A tryptophan on a helix, with a glutamate beside it and an arginine one turn along, is the most distinctive residue of the site considered here. The target is the beta-like region of a Methanospirillum DNA polymerase, possibly a single domain, and the binder is an antibody Fv. Nothing here is measured: all structures and binding outcomes are predictions.

Target: MDTQAVDEVIDWFCRKLEESGIRVTMIVLFGSYAKNRISQHSDIDLAVITPDFENVHILDRIPMVSEAEWSTVRKFNVPLDLILLTPEEYEQEDSIRMSFVRQGKCMPVHA

Starting binder: VH: QVQLQQSGAELVRPGTSVKVSCKASGYTNKYREFEWIKQRPGQGLEWIGVIDMNDDYINYNEKFRVKATLTADKSSSTAYMQLSSLTSDDSAVYFCARSPGDYWGQGTLVTVSA VL: DIVMTQAAPSVPVTPGESVSISCRSSKSSQSSSGDKYLFWFLQRPGQSPQVLIYRLSERASGVPDRFSGSGSGTAFTLRISRVEAEDVGVYYCMQLLDGQVTFGSGTRLEIK

Computed backbone of the complex, before any changes:
Amino acid sequence: MDTQAVDEVIDWFCRKLEESGIRVTMIVLFGSYAKNRISQHSDIDLAVITPDFENVHILDRIPMVSEAEWSTVRKFNVPLDLILLTPEEYEQEDSIRMSFVRQGKCMPVHA
Amino acid sequence: QVQLQQSGAELVRPGTSVKVSCKASGYTNKYREFEWIKQRPGQGLEWIGVIDMNDDYINYNEKFRVKATLTADKSSSTAYMQLSSLTSDDSAVYFCARSPGDYWGQGTLVTVSA
Amino acid sequence: DIVMTQAAPSVPVTPGESVSISCRSSKSSQSSSGDKYLFWFLQRPGQSPQVLIYRLSERASGVPDRFSGSGSGTAFTLRISRVEAEDVGVYYCMQLLDGQVTFGSGTRLEIK
Repeated sequence: MDTQAVDEVIDWFCRKLEESGIRVTMIVLFGSYAKNRISQHSDIDLAVITPDFENVHILDRIPMVSEAEWSTVRKFNVPLDLILLTPEEYEQEDSIRMSFVRQGKCMPVHA
Repeated sequence: QVQLQQSGAELVRPGTSVKVSCKASGYTNKYREFEWIKQRPGQGLEWIGVIDMNDDYINYNEKFRVKATLTADKSSSTAYMQLSSLTSDDSAVYFCARSPGDYWGQGTLVTVSA
Repeated sequence: DIVMTQAAPSVPVTPGESVSISCRSSKSSQSSSGDKYLFWFLQRPGQSPQVLIYRLSERASGVPDRFSGSGSGTAFTLRISRVEAEDVGVYYCMQLLDGQVTFGSGTRLEIK
């Protein structure tokens, strides 16, 4: 999957998140797709940043995005690897994982 | 809370058609993808297809591509499944479910009898 | 066509025991992340199915931690530790692959 095709996936995913009632602050593309080192079998690594995860335990965040993820994976036949963050967590967490996310590309979010 | 309310049981004759409805309600009443699933008495679950109300995306299990027709009415948040050319093999409970299956309707029993 | 097979149609269990329910897909995911769009559902007698496990191993809200999912490639397992009477019913795996949804054949959990 090339970079233009990745942009289409992210646009669809963001729209499905918004249709689900999620206020998307930012989508960050990271990992192999962000570094343009794609294999045919690579997951698309995305961080979803929304205030709607505030005071929501990580296990309860998963079902909030599962319909959008499912719709996206069904349409494009490519797996997603999601990290689900509040804006505060994105700005303040200090971990190796967050280092990779912060090196990613902030993707355009459209209504 | 999201609820999926299906239409009532149907008793129909072979060779006719039937249309089952699934009305979504709940907080914000957002447009969603709906799965349709068949379960014959005492048998397992069988996926029929999916419809996305917003984007007219429809995908069928090839086994059901001729048997089933999925439609939706966005304004009423209602998904429909029409089964055509009914035979006794079509006698089953039919579920609608919100993708990926976190909410299910109560099921609609369709009985095809001579 | 993708076929999901649960080799055991029924599993008898004594309360307090642990059990594993197996599911196998006729087609492997080509993704480096494996087959993580594999789900588990429980259908209790007279009820609609309910989701237990999202995405291979992620428990749905309200599902006790004694339920766990695992697997890769074509082979997947639902493990239930310390089975309770309320766990009886039919367990289905379900996979999203190649734009298709496929349910497993089902495994009935029964108390001995």

H: and L: mark the binder's heavy and light chains, each numbered sequentially, while residues without a prefix belong to the target. Each candidate is made from the template, the best design so far, and compared with it. The first template is the starting binder, which has no reliably predicted placement on the target.

## Candidate 1

Q: What does R to E at position L:55, in CDR-L2, do?

A: The modelled interaction stays about level, and the template is kept. The new glutamate lies near E69, where like charges would repel, but the template offers no dependable contacts for comparison.

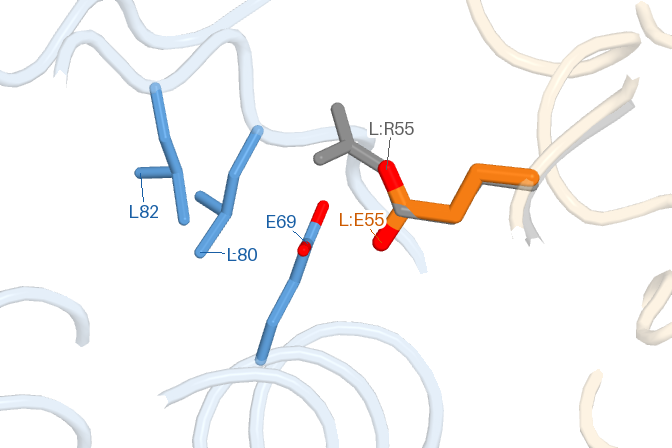
R to E at position L:55 near E69, L80 and L82, with the old side chain gray, the new one orange and target residues blue. Each close-up shows one of several predicted models, with close polar atoms joined by dashes; only those that persist from model to model count as bonds in the text.

## Candidate 2

Q: What about N to Q at position H:54, in CDR-H2?

A: This is expected to hurt, so it is dropped. Glutamine carries the same amide on a longer arm, but neither version docks convincingly enough to reveal a cause.

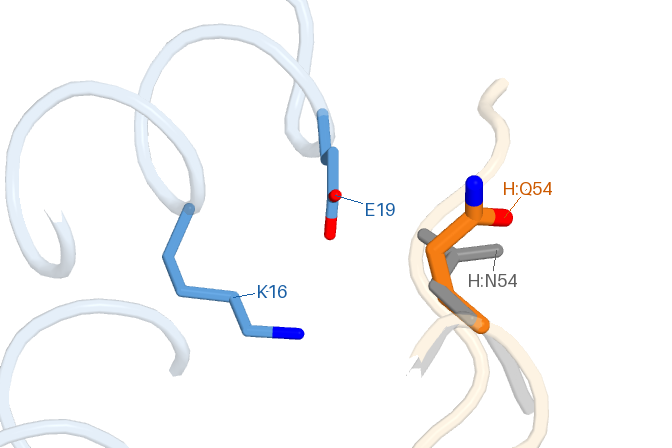
N to Q at position H:54, with K16 and E19.

## Candidate 3

Q: What follows from G to W at position L:99, in CDR-L3?

A: Predicted binding hardly moves, and the template stands. Despite the large added ring, the binder's placement remains uncertain.

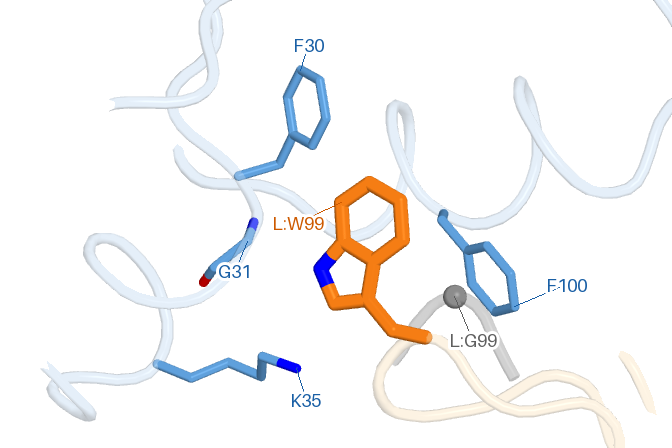
G to W at position L:99, with the old binder laid onto the new pose beside target F30, G31, K35 and F100.

## Candidate 4

Q: How do R to Q at position H:32, E to R at position H:33 and K to R at position L:36 fare together?

A: The modelled interaction gets weaker, and all are discarded. These changes rearrange charged groups in CDR-H1 and CDR-L1, but without a trustworthy pose none can be singled out.

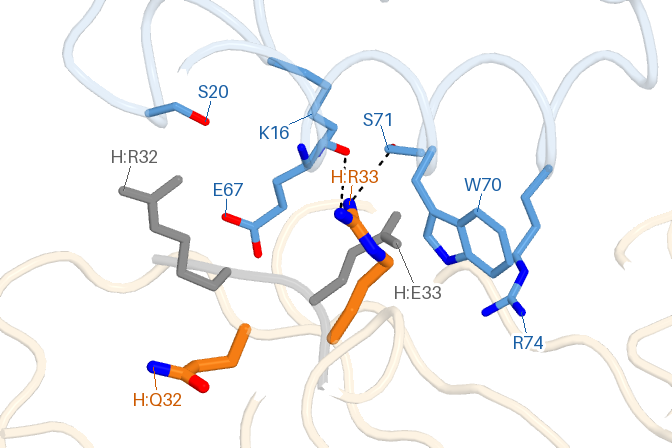
R to Q at position H:32 and E to R at position H:33, with K16, E67, W70 and R74.

## Candidate 5

Q: What comes of D to T at position H:52, Y to L at position L:54 and G to L at position L:99?

A: The set is expected to hurt and is left behind. It removes a charge and an aromatic ring and enlarges a glycine. Docking stays unresolved, so contacts cannot explain the loss.

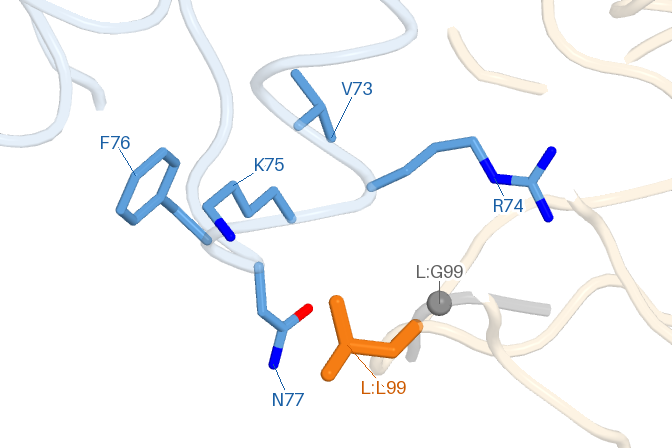
G to L at position L:99, beside the target stretch from V73 to N77.

## Candidate 6

Q: And S to N at position L:32, in CDR-L1?

A: No real difference is expected, so the template remains. One small polar residue replaces another, with no settled pose before or after.

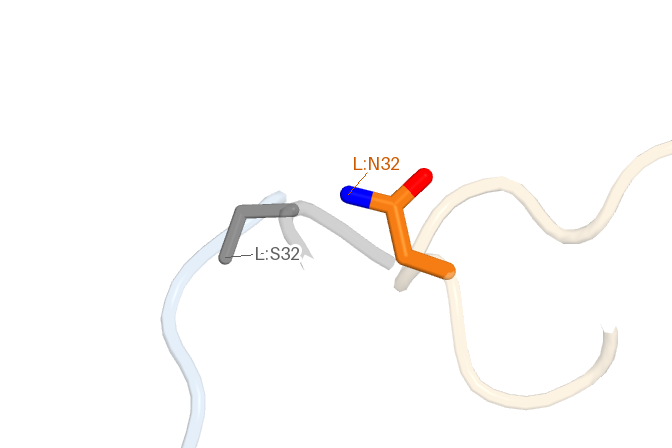
S to N at position L:32, with the old binder laid onto the new pose and no target residue near enough to draw.

## Candidate 7

Q: What happens with K to D at position H:30 and Q to P at position L:30?

A: The modelled interaction gets far stronger, and this becomes the template. A credible pose now appears. In CDR-H1, H:D30 lies against E19 and forms a backbone-to-backbone hydrogen bond with it, while L:P30 in CDR-L1 rests on target H41.

That bond does not use the aspartate's charge, and proline restricts backbone motion, so loop shape may be what improves. The credit belongs to the pair.

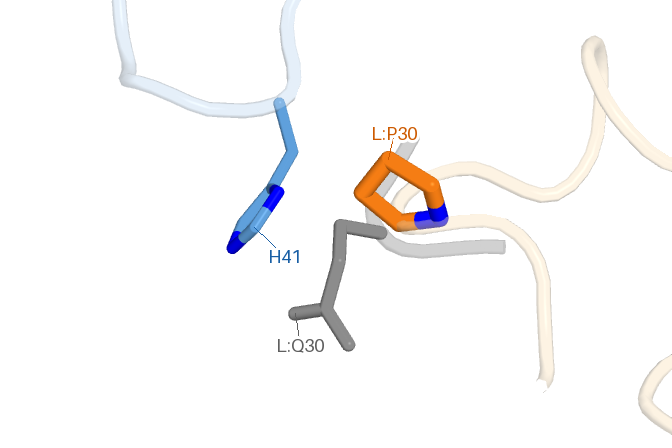
Q to P at position L:30, with target H41.

## Candidate 8

Q: What does G to L at position H:101, in CDR-H3, do?

A: It is expected to help and joins the template. Glycine has no lasting contact, whereas leucine lies against W70, probably burying some of its nonpolar ring. Neighboring H:P100 also gains contact with E67, although L:Y54 loses its packing on P63.

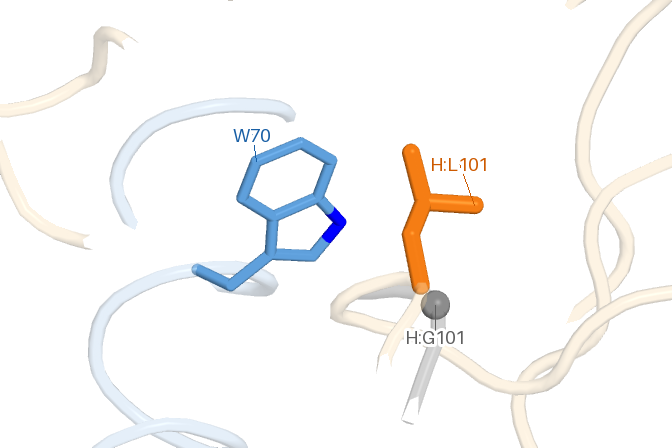
G to L at position H:101, with W70.

## Candidate 9

Q: How do D to Y at position H:30, E to D at position H:35 and N to R at position H:54 fare?

A: Together they are expected to hurt badly, and none is kept. H:Y30 loses the aspartate's hold on E19, H:Y31 loses its own, and H:N29 leaves S20. The shorter H:D35 keeps the salt bridge to R74 but not the hydrogen bond to W70.

H:R54 trades a hydrogen bond to E19 for a salt bridge, while bringing its positive charge near R15. That new bridge apparently cannot offset the combined losses.

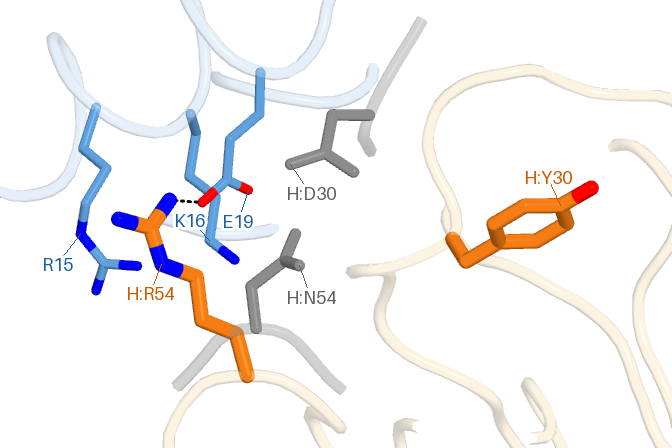
N to R at position H:54 and D to Y at position H:30, with R15, K16 and E19.

## Candidate 10

Q: What about Y to S at position L:54, in the framework?

A: The modelled interaction is essentially unchanged, as is the template. Tyrosine only grazes I62, P63 and S66, and serine makes no persistent contact, suggesting that the ring contributes little.

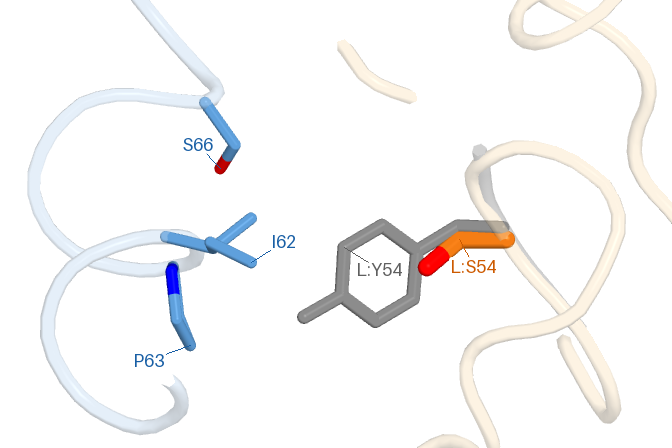
Y to S at position L:54, with I62, P63 and S66.

## Candidate 11

Q: What follows from Y to R at position H:31, P to G at position L:30 and R to K at position L:55?

A: A much weaker modelled interaction rules this set out. H:Y31 packs against both E19 and E67 and hydrogen-bonds to their backbones, but arginine merely brushes E19. L:G30 loses the backbone hydrogen bond to target H41. L:K55 still pairs with E69 but gives up I62.

H:R32 takes over from H:R98 in bridging to E67, and the bonds from H:D30 to E19 and L:S31 to D43 disappear. The damage cannot be assigned to one change.

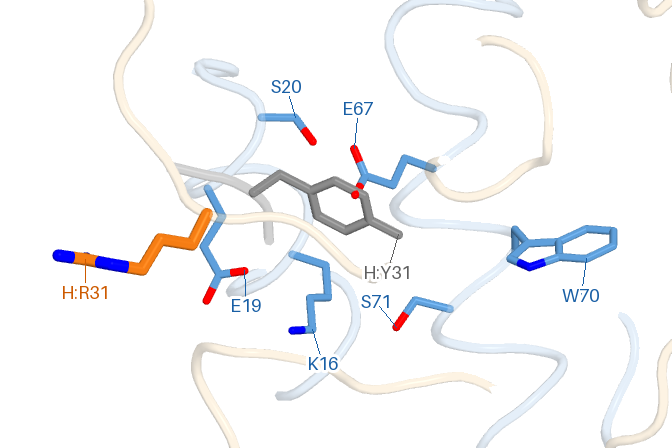
Y to R at position H:31, with E19, S20, E67 and W70.

## Candidate 12

Q: What does E to R at position H:33 do by itself?

A: It is expected to hurt greatly, so glutamate stays. Both residues hydrogen-bond to S71, but arginine forfeits the salt bridge to R74 and sits near the positive K16. H:S99 also loses its bond to R74. Despite some added packing elsewhere, a positive charge seems ill suited to this basic patch.

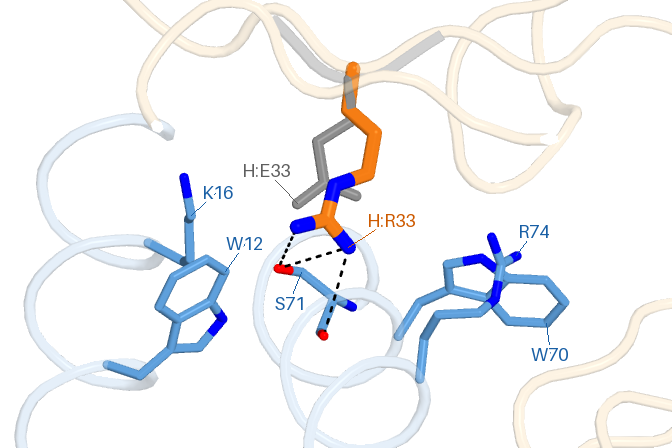
E to R at position H:33, with K16, S71 and R74.

## Candidate 13

Q: How do Y to L at position H:31 and G to S at position L:34 fare?

A: The modelled interaction gets far weaker, and the template holds. Leucine keeps none of tyrosine's contacts with E19 and E67, while either residue at L:34 only skims P79. The lost tyrosine is the likelier cause, though it is not tested alone.

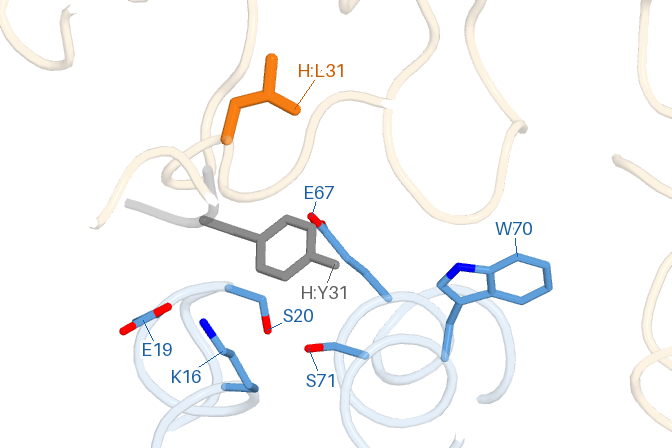
Y to L at position H:31, with E19, S20, E67 and W70.

## Candidate 14

Q: What comes of G to Y at position L:99?

A: This is expected to hurt severely and is set aside. Glycine sits lightly against R74 and N77. With tyrosine the binder adopts another pose, and the ring meets target F30, G31, K35 and F100, bonding to the G31 backbone.

The template's pose may lack room for a ring here. Tryptophan's neutral result in candidate 3 comes from a template with no firm pose to lose.

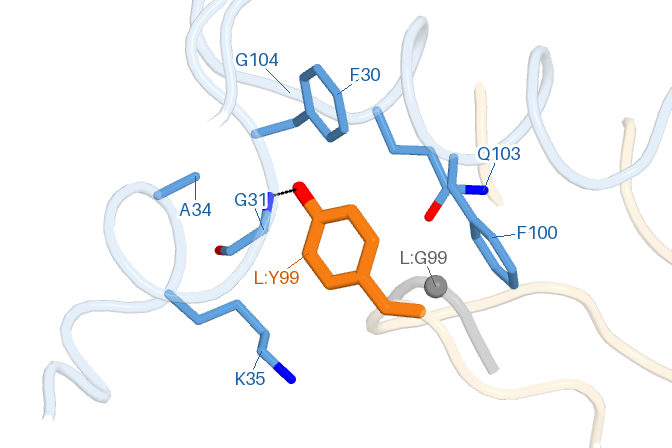
G to Y at position L:99, with the old binder laid onto the new pose beside target F30, G31, K35 and F100.

## Candidate 15

Q: What about Y to I at position H:31 with L to H at position H:101?

A: The modelled interaction weakens sharply, so neither is retained. The template's tyrosine spans E19 and E67, and its leucine covers W70. With both replaced, the binder no longer docks reliably, and either change could be responsible.

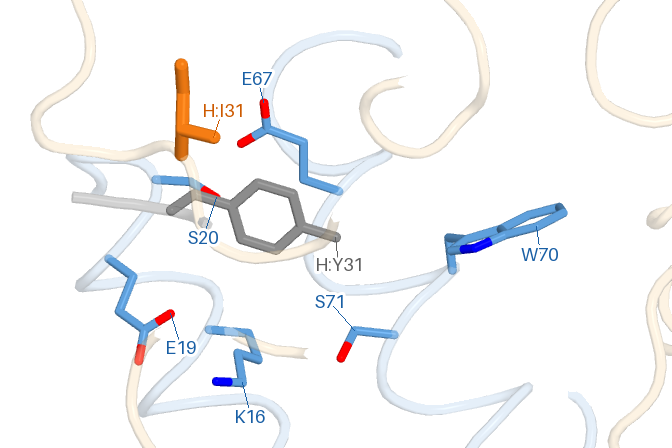
Y to I at position H:31, with the variant laid onto the earlier pose beside E19, E67 and W70.

## Candidate 16

Q: How do D to N at position H:102, G to A at position L:34 and G to S at position L:99 fare?

A: The combination is expected to help and becomes the template. Where the glycines barely reach the target, L:A34 now packs against P79 and L:S99 hydrogen-bonds to the R74 backbone. H:102 loses its charge but has no steady contact in either form. The small additions plausibly fill gaps without crowding, though no single change can claim the gain.

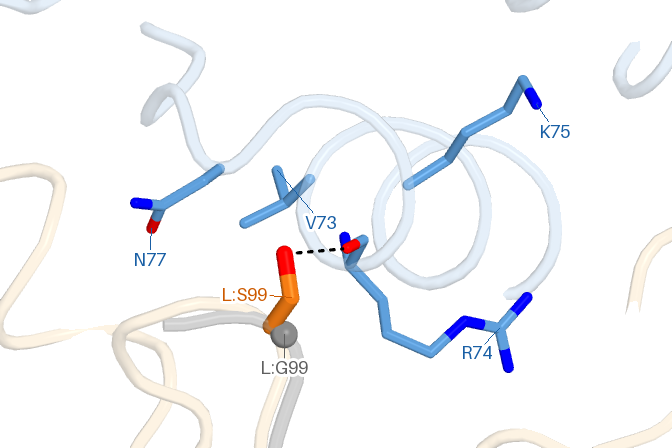
G to S at position L:99, with V73, R74, K75 and N77.

## Candidate 17

Q: What does S to V at position L:33, in CDR-L1, do?

A: Predicted binding is much the same, so serine stays. Valine gives up the hydrogen bond to D43 but extends its packing to P79 and D81, perhaps an even exchange.

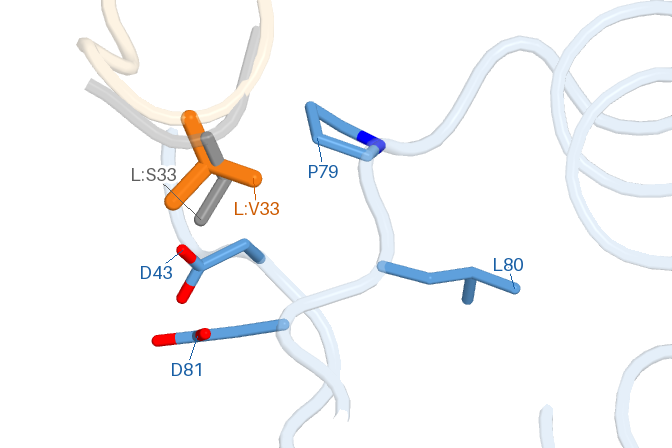
S to V at position L:33, with D43, P79, L80 and D81.

## What this target wants

The best design is candidate 16, which carries H:D30, H:L101, H:N102, L:P30, L:A34 and L:S99. Its modelled interaction is far stronger than the starting binder's, and its interface is confidently predicted.

Final binder: VH: QVQLQQSGAELVRPGTSVKVSCKASGYTNDYREFEWIKQRPGQGLEWIGVIDMNDDYINYNEKFRVKATLTADKSSSTAYMQLSSLTSDDSAVYFCARSPLNYWGQGTLVTVSA VL: DIVMTQAAPSVPVTPGESVSISCRSSKSSPSSSADKYLFWFLQRPGQSPQVLIYRLSERASGVPDRFSGSGSGTAFTLRISRVEAEDVGVYYCMQLLDSQVTFGSGTRLEIK

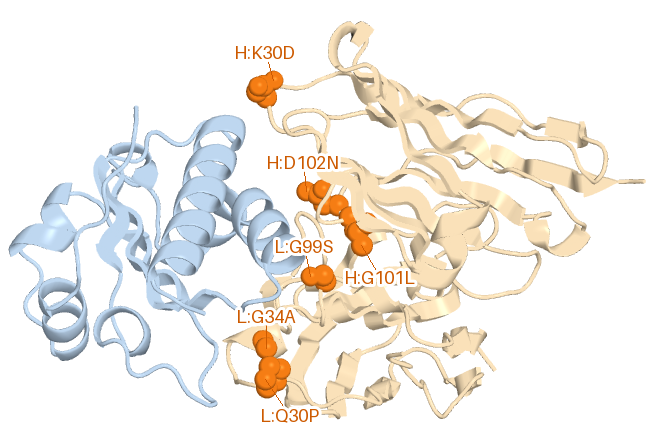
The whole final complex, with the target pale blue, the binder pale orange and side chains that differ from the start as orange spheres.

The predictions favor nonpolar side chains around W70, supplied in the final model by H:P100, L:F39, L:M94, L:L96 and L:V101. Leucine at H:101 is also favored, although its W70 contact is not evident in that last model.

They also favor matched charges: acidic H:E33 and H:E35 for R74, H:D52 and H:D55 for the K16 region, and arginines at H:98 and L:55 for E67 and E69. Of these, only H:E33 is tested alone in a settled pose.

At E19, the preferred arrangement is H:D30 and H:Y31 bonding through the backbone, with the tyrosine also reaching E67. Small residues suit the edges, with alanine at L:34 and serine at L:99, while L:33 and L:54 tolerate the substitutions tried alone.

The predictions argue against a positive charge at H:33 and a bulky ring at L:99 in this pose. They also discourage replacing H:Y31, since every combination that does so is expected to bind far more weakly.